An exposed β-strand poses a double chemical problem: its backbone needs hydrogen-bond partners, while its mixed greasy and charged side chains each need suitable neighbors. Such a site lies near the N-terminus of the target, α-1,3-galactosidase B from Bacteroides, and is paired here with a 63-residue minibinder. Every structure and outcome below is computed, and none comes from measurement.

Target sequence: MNDQEAFGIENLTWTPEVYFAYNTIRNNRARGSLFSTPRKTVVEHNLFDHTSGTAILLCGDCNGWYETGSCREVIIRHNRFVNALTNMFQFTNAVISIYPEIPDLAHQVKYFHGGKPGAIQITDNEFETFDLPILYAKSVDGLVFKRNRIHTNTDYKPFHWNQNCFLLEKVNRVEIAE

Starting binder: GETYRLEIEYINKRGRTRRVIFTVPAEGRNVWVVYLDALESSEINVILTDSQGNEFEVRYIRL

Structure prediction before any mutation:
Amino acid sequence: MNDQEAFGIENLTWTPEVYFAYNTIRNNRARGSLFSTPRKTVVEHNLFDHTSGTAILLCGDCNGWYETGSCREVIIRHNRFVNALTNMFQFTNAVISIYPEIPDLAHQVKYFHGGKPGAIQITDNEFETFDLPILYAKSVDGLVFKRNRIHTNTDYKPFHWNQNCFLLEKVNRVEIAE
Amino acid sequence: GETYRLEIEYINKRGRTRRVIFTVPAEGRNVWVVYLDALESSEINVILTDSQGNEFEVRYIRL
């Protein structure tokens, strides 16, 4: 087909580390939060309560806004997620959504996010949910989901047609455990 | 508006070193998408500089 290969070039000069902790995100109309930096991101000890869409979105942008590339190191731990996904908005694929915003998603050659074992870690969190999936991840190399507690409830009718706890597409070096 | 010079060096499928230079917009952007002709490997060498020759810290991501 087309013999060209696409590359995103990212200026790292002014990219920050992120520490997001001890916050309450409640009743957001769309997504709860978006984290997008090549530097280390730690999200811990937060309450995400009734976000209409995904509670956490990891999404670089090499297609629309061109502000950041892929996430390389993200730690999401010791958070409580309560009844996300109460409505249908963009990026409502899961309670936590990892998505590559790139020009030709269908023909992507490499993994966009991660790049090392345990690059993105989702550990020691509590999920209270009426719907699934808990985790959507596309184009990730190095994904850990372990020691999370998932409790289902009937507070709302399930909204999504996807009944799987995990929706993983083009992922490598994956560890899912209790 | 303000532009940067984006220089990329790579080895094509015929084993030849190729060097391409792009002038890219600086304002409102931190990522640039480029399309390169068939490469022997996905490793490329990238230099991004402003109009005064100052070099930025950069990485590349194969999309």

Binder strands around residues 32–36 and 57–61 flank the target strand, Glu5 to Asn11, and hydrogen-bond to its backbone. Each round applies changes to the working design, the best binder so far, and is compared with it.

Round 1 puts glutamine in place of Leu36, glycine in place of Ala38 and leucine in place of Val58. Leu36 pairs with the backbone of target Glu5 and covers target Phe7, Ala38 pairs with target Asp3, and Val58 only grazes the site. The variant is a poorer predicted binder. Leu58 reaches target Ile9 and Asn11, but both backbone pairings disappear, along with the Phe7 contact, probably outweighing that gain.

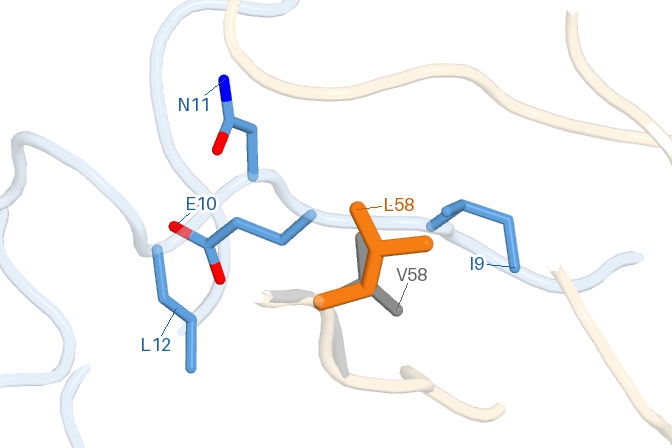
Leucine in place of Val58 near target Ile9, Glu10, Asn11 and Leu12, with the old side chain gray, the new one orange and target residues blue. Throughout, dashed lines are the polar contacts of just the one model drawn; some don't hold up in repeat predictions, and the text doesn't count them.

Round 2 tries aspartate in place of Leu6, which rests on target Ile9, and asparagine in place of Arg59, which forms a salt bridge with target Glu10, hydrogen-bonds to target Ser70 and lies against target Leu12 and Arg72. The predicted effect is strongly negative. Asp6 all but leaves Ile9, and Asn59 keeps only its backbone pairing and the Leu12 contact. Both side chains seem too short and polar for these surfaces.

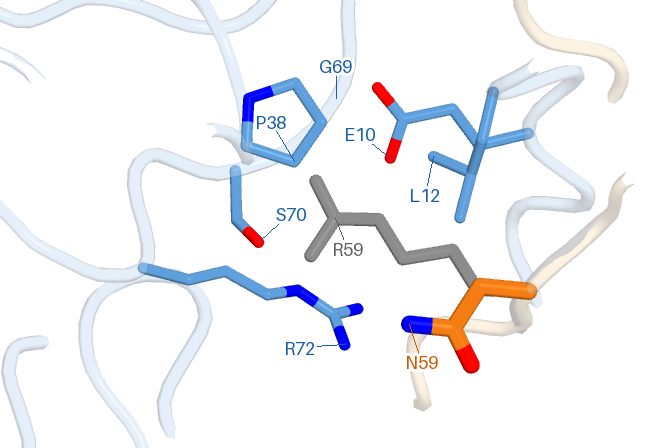
Asparagine in place of Arg59, with target Glu10, Leu12, Ser70 and Arg72.

Round 3 introduces lysine in place of Arg59, glutamine in place of Tyr60, which touches target Phe7, and tryptophan in place of Arg62, which bridges to target Glu5 but sits near the positive target Lys110. The variant comes out ahead in the prediction and becomes the working design. Lys59 gives up the Glu10 salt bridge yet still lies along target Leu12 and Arg72, and the Gln60 backbone bonds to Arg72. Trp62 covers target Phe7, Val109 and Lys110, while binder Arg29 gains a salt bridge with target Glu67. Relief of like-charge crowding may help, though no change is isolated.

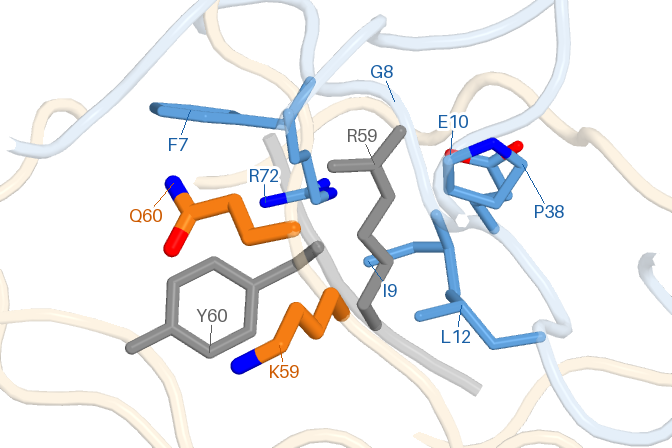
Lysine in place of Arg59 and glutamine in place of Tyr60, with target Phe7, Glu10, Leu12 and Arg72.

Round 4 places glutamine in place of Lys59, tyrosine in place of Gln60 and arginine in place of Trp62. The outgoing trio contacts target Leu12, Arg72 and the patch around Lys110. The prediction puts this variant behind. Gln59 hydrogen-bonds to target Glu10, Tyr60 returns to Phe7 and Arg62 regains Glu5, but the contacts with target Arg72 and Val109 go. The restored salt bridge apparently cannot compensate.

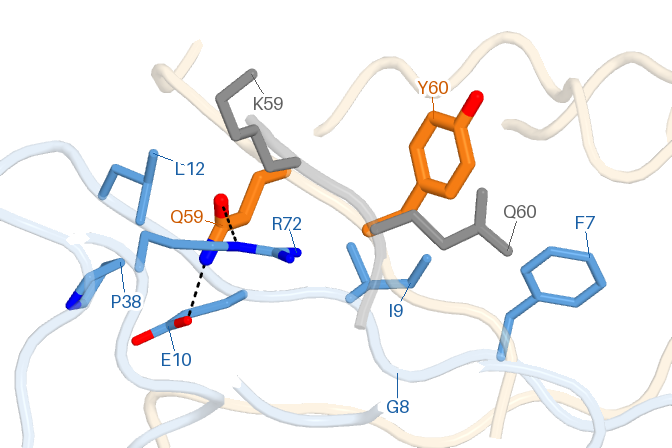
Glutamine in place of Lys59 and tyrosine in place of Gln60, with target Phe7, Glu10, Leu12 and Arg72.

Round 5 brings isoleucine in place of Glu57, glutamate in place of Lys59 and tyrosine in place of Ile61. Glu57 bridges to target Arg39, Lys59 lies along target Arg72, and Ile61 nestles among target Gly8, Glu10, Cys62, Gly69 and Phe112. This is a far poorer predicted binder. The Arg39 bridge is lost, although Glu59 forms one with Arg72 and Tyr61 adds hydrogen bonds to target Glu10 and Ser70. The ring may be too bulky for its niche, but the contacts leave so large a drop unexplained.

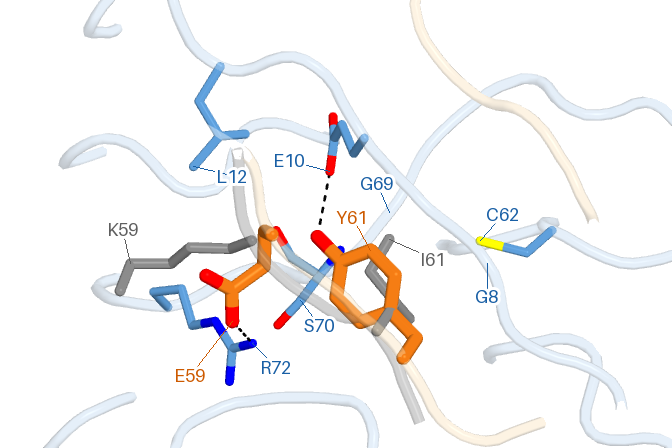
Tyrosine in place of Ile61 and glutamate in place of Lys59, with target Gly8, Glu10, Ser70 and Arg72.

In round 6, threonine stands in place of the lightly engaged Val58, and methionine in place of Leu63, which contacts target Ala6, Phe7, Cys62 and Phe112. The predicted effect is negative. Thr58 reaches target Ile9, but Met63 loses Phe112, suggesting that branched leucine fills this hydrophobic corner better.

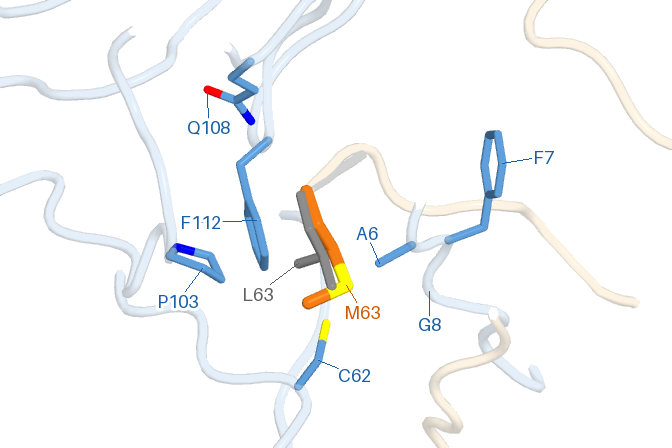
Methionine in place of Leu63, with target Ala6, Phe7, Cys62 and Phe112.

Round 7 combines phenylalanine in place of Tyr35, which lies on target Gln4 and Ala6, with tyrosine in place of Gln60 and arginine in place of Trp62, the partners of target Arg72 and Lys110. The variant falls far behind in the prediction. Phe35 keeps the same neighbors, while Tyr60 meets target Phe7 and Arg62 bridges to Glu5. Losing the backbone bonds to target Arg72 and Gln108 may contribute, as may the missing tyrosine hydroxyl at 35.

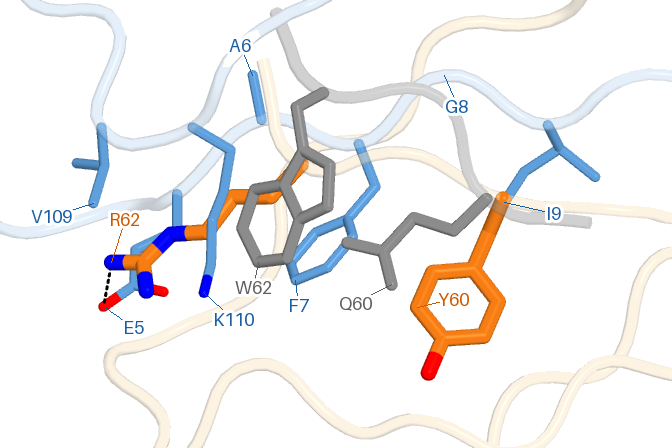
Arginine in place of Trp62 and tyrosine in place of Gln60, with target Glu5, Phe7, Val109 and Lys110.

Round 8 tests tyrosine in place of Lys59, beside target Leu12 and Arg72, and methionine in place of Ile61, in the niche by target Gly8. Predicted binding is much poorer. Both newcomers keep the old contacts, and Met61 adds target Ile9 and Ser70, though binder Gln60 loses its bond to Arg72. The contacts explain little; isoleucine's preference for strand geometry may matter.

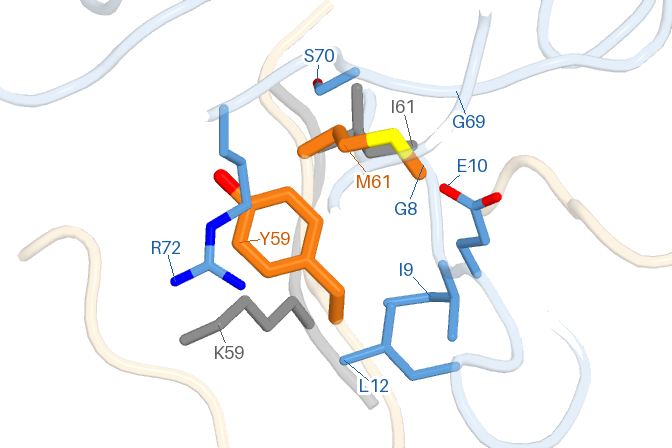
Methionine in place of Ile61 and tyrosine in place of Lys59, with target Gly8, Ile9, Leu12 and Arg72.

Round 9 sets aspartate in place of Asn12, which has no lasting target contact, glutamine in place of Lys59, by target Arg72, and arginine in place of Trp62, by target Lys110. The result is a poorer predicted binder. Asp12 stays unengaged, Gln59 hydrogen-bonds to target Glu10, Ser70 and Arg72, and Arg62 bridges to Glu5. Since Gln60 is retained this time, the setback shared with round 4 points toward position 59, 62 or both.

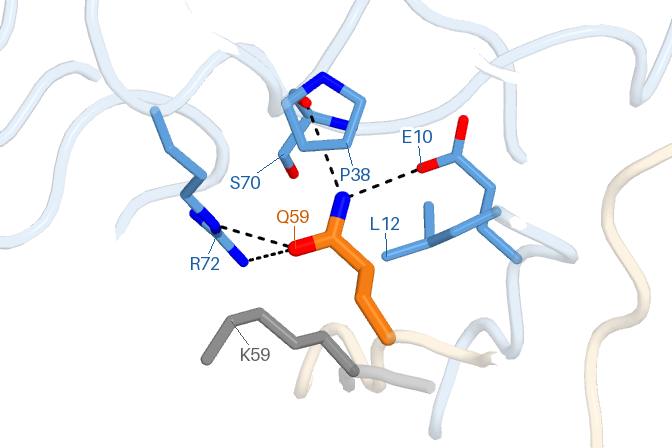
Glutamine in place of Lys59, with target Glu10, Leu12, Ser70 and Arg72.

Round 10 has glycine in place of Arg29, the salt-bridge partner of target Glu67, and asparagine in place of Gln60, whose backbone bonds to target Arg72. The predicted effect is large and negative. Gly29 merely brushes the target, and Asn60 contacts target Phe7 instead of Arg72. Both lost polar links could matter, and glycine may also loosen the binder's loop.

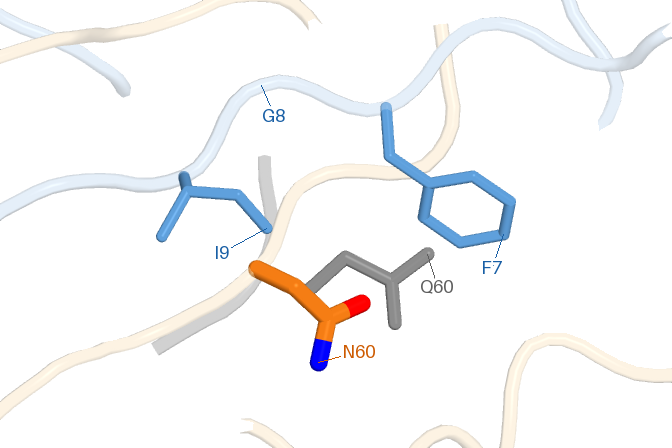
Asparagine in place of Gln60, with target Phe7, Gly8 and Ile9.

Round 11 puts tyrosine in place of Leu39, which touches target Phe7, and leucine in place of Ile44, which only skims target Ile9. The variant is a better predicted binder and is carried forward as the working design. Tyr39 makes little contact, but Leu44 and binder Ala38 now lie against Phe7, which binder Trp62 leaves. Binder Lys13 gains a salt bridge with target Glu5 and a bond to the Asp3 backbone. The benefit may come from this local rearrangement, and neither change can be credited alone.

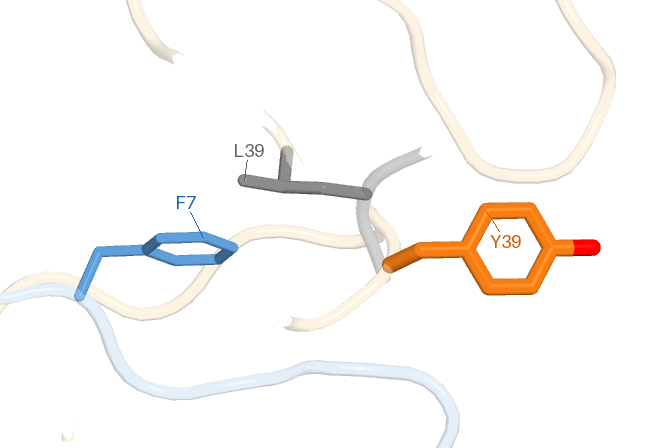
Tyrosine in place of Leu39, with target Phe7.

Round 12 uses leucine in place of Asn30, glycine in place of Leu44 and glutamate in place of Lys59, whose respective target partners include Asn11, Phe7 and Arg72. It comes out behind in the prediction. Leu30 keeps the backbone pairing but loses its other contact with Asn11, and Gly44 scarcely reaches Phe7. Glu59 bridges to Arg72 but sits near the negative target Glu10, so repulsion may offset the attraction.

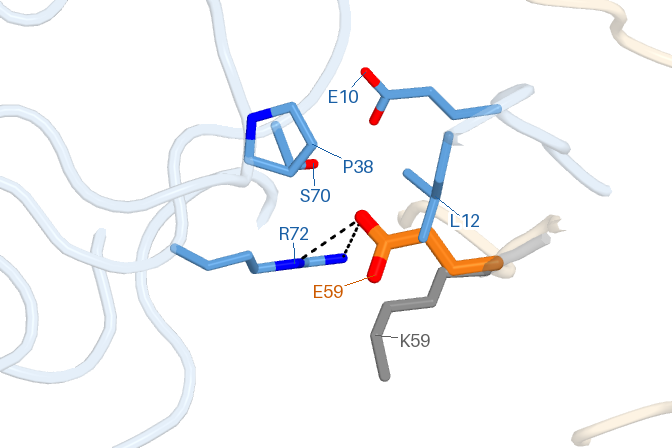
Glutamate in place of Lys59, with target Glu10, Leu12 and Arg72.

Round 13 introduces valine in place of Asn30, which pairs with target Asn11, along with lysine in place of Leu36 and tryptophan in place of Leu44, both neighbors of target Phe7. This is a much poorer predicted binder. The model cannot place it reliably, so no new contacts can be read. Charge and extra bulk beside Phe7 are plausible but unconfirmed causes.

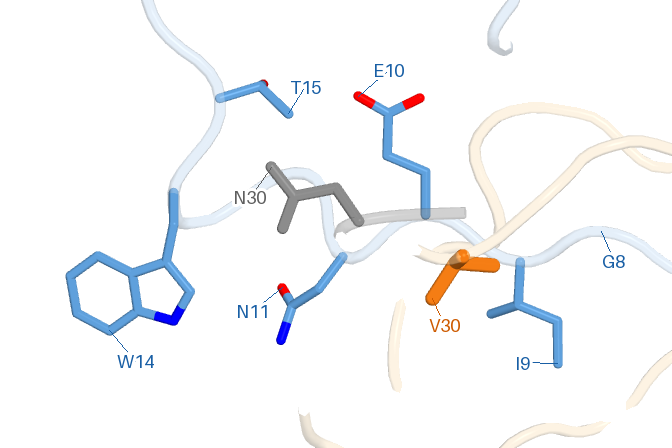
Valine in place of Asn30, with target Ile9, Glu10, Asn11 and Trp14.

Round 14 tries methionine in place of Leu6, on target Ile9, and histidine in place of Lys13, which engages target Asp3 and Glu5. The predicted effect is roughly neutral, and the working design stays. Met6 preserves the hydrophobic contact, while His13 rests against Asp3 without the salt bridge, suggesting that this bridge is dispensable.

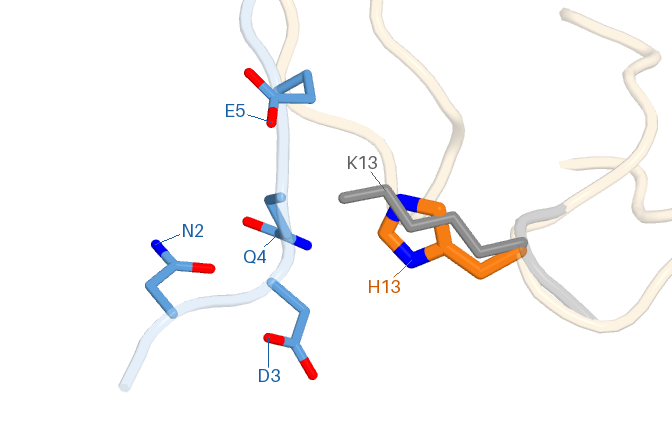
Histidine in place of Lys13, with target Asp3, Gln4 and Glu5.

Round 15 brings proline in place of Ala38 and aspartate in place of Ser42, both at target Phe7, plus arginine in place of Trp62, at target Lys110. The prediction leaves the variant far behind. Pro38 shifts to target Asp3 and Glu5, Asp42 bridges to Lys110, and Arg62 bridges to Glu5. These charge pairs seem a poor exchange for uncovering Phe7 and losing the salt bridges of binder Lys13 and Arg29.

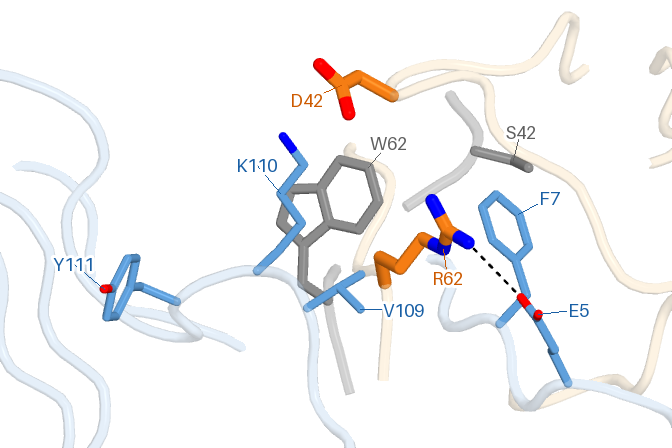
Arginine in place of Trp62 and aspartate in place of Ser42, with target Glu5, Phe7 and Lys110.

Round 16 combines arginine in place of Tyr35, on target Gln4 and Ala6, methionine in place of Leu44, on target Phe7, and proline in place of Ile61, which pairs with the backbone of target Gly8. The predicted effect is sharply negative. Arg35 and Met44 keep their predecessors' neighbors, but Pro61 loses both the pairing and the niche. Proline has no amide hydrogen to donate, making it the likeliest cause.

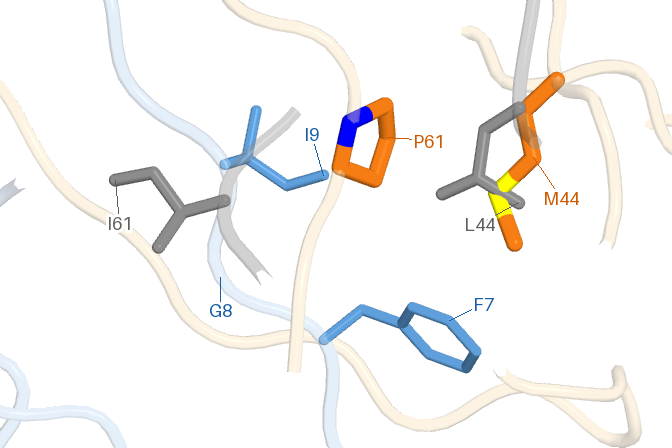
Proline in place of Ile61 and methionine in place of Leu44, with target Phe7, Gly8 and Ile9 and the old binder overlaid on the new pose.

Round 17 places isoleucine in place of Glu40, tyrosine in place of Glu57 and glutamate in place of Lys59. Glu40 bonds to the backbone of target Val109 despite lying near target Glu5, Glu57 bridges to target Arg39, and Lys59 flanks target Arg72. The variant is a poorer predicted binder. Ile40 turns to target Phe7, Tyr57 only leans on Arg39, and Glu59 bridges to Arg72. The lost polar links probably outweigh these gains.

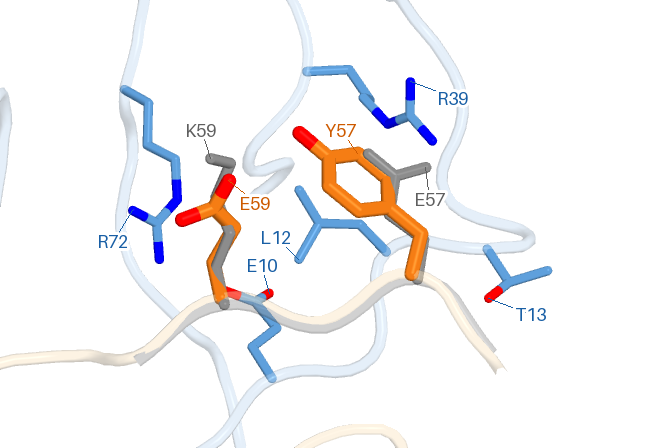
Tyrosine in place of Glu57 and glutamate in place of Lys59, with target Glu10, Leu12, Arg39 and Arg72.

The best design is that of round 11, carrying Tyr39, Leu44, Lys59, Gln60 and Trp62. It is a far better predicted binder than the start, and its interface is modelled with confidence.

Final binder: GETYRLEIEYINKRGRTRRVIFTVPAEGRNVWVVYLDAYESSELNVILTDSQGNEFEVKQIWL

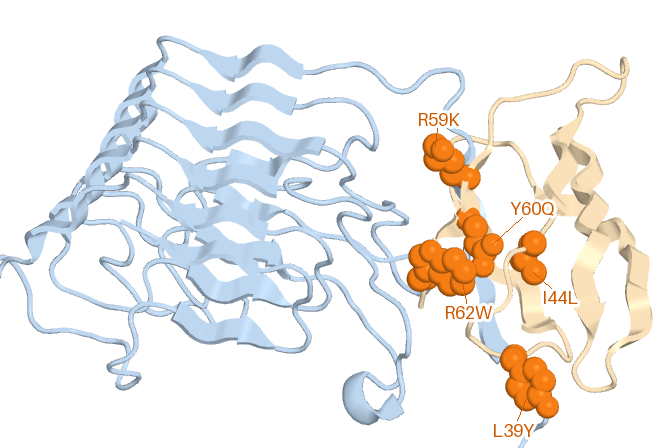
The whole final complex, with the target pale blue, the binder pale orange and side chains that differ from the start as orange spheres.

The predictions favor a binder that pairs with the target strand from both sides, through the backbones of binder residues 30, 32, 34 and 36 and of 57, 59 and 61. They favor moderate hydrophobic side chains over the greasy surfaces: Leu36 and Leu44 at target Phe7, leucine or methionine at position 6 against target Ile9, and branched Ile61 and Leu63 near target Phe112. At the rim, they favor Arg29 facing target Glu67, Glu57 facing target Arg39, Lys59 and Gln60 beside target Arg72, and Trp62 against target Lys110.

Because changes come in groups, these preferences are inferences. The designs that fall behind in the prediction caution against proline in a paired strand, glycine at contact positions, charge or too little cover at target Phe7 and Ile9, glutamate at binder position 59 and arginine at 62. Extra salt bridges and hydrogen bonds do not by themselves improve predicted binding.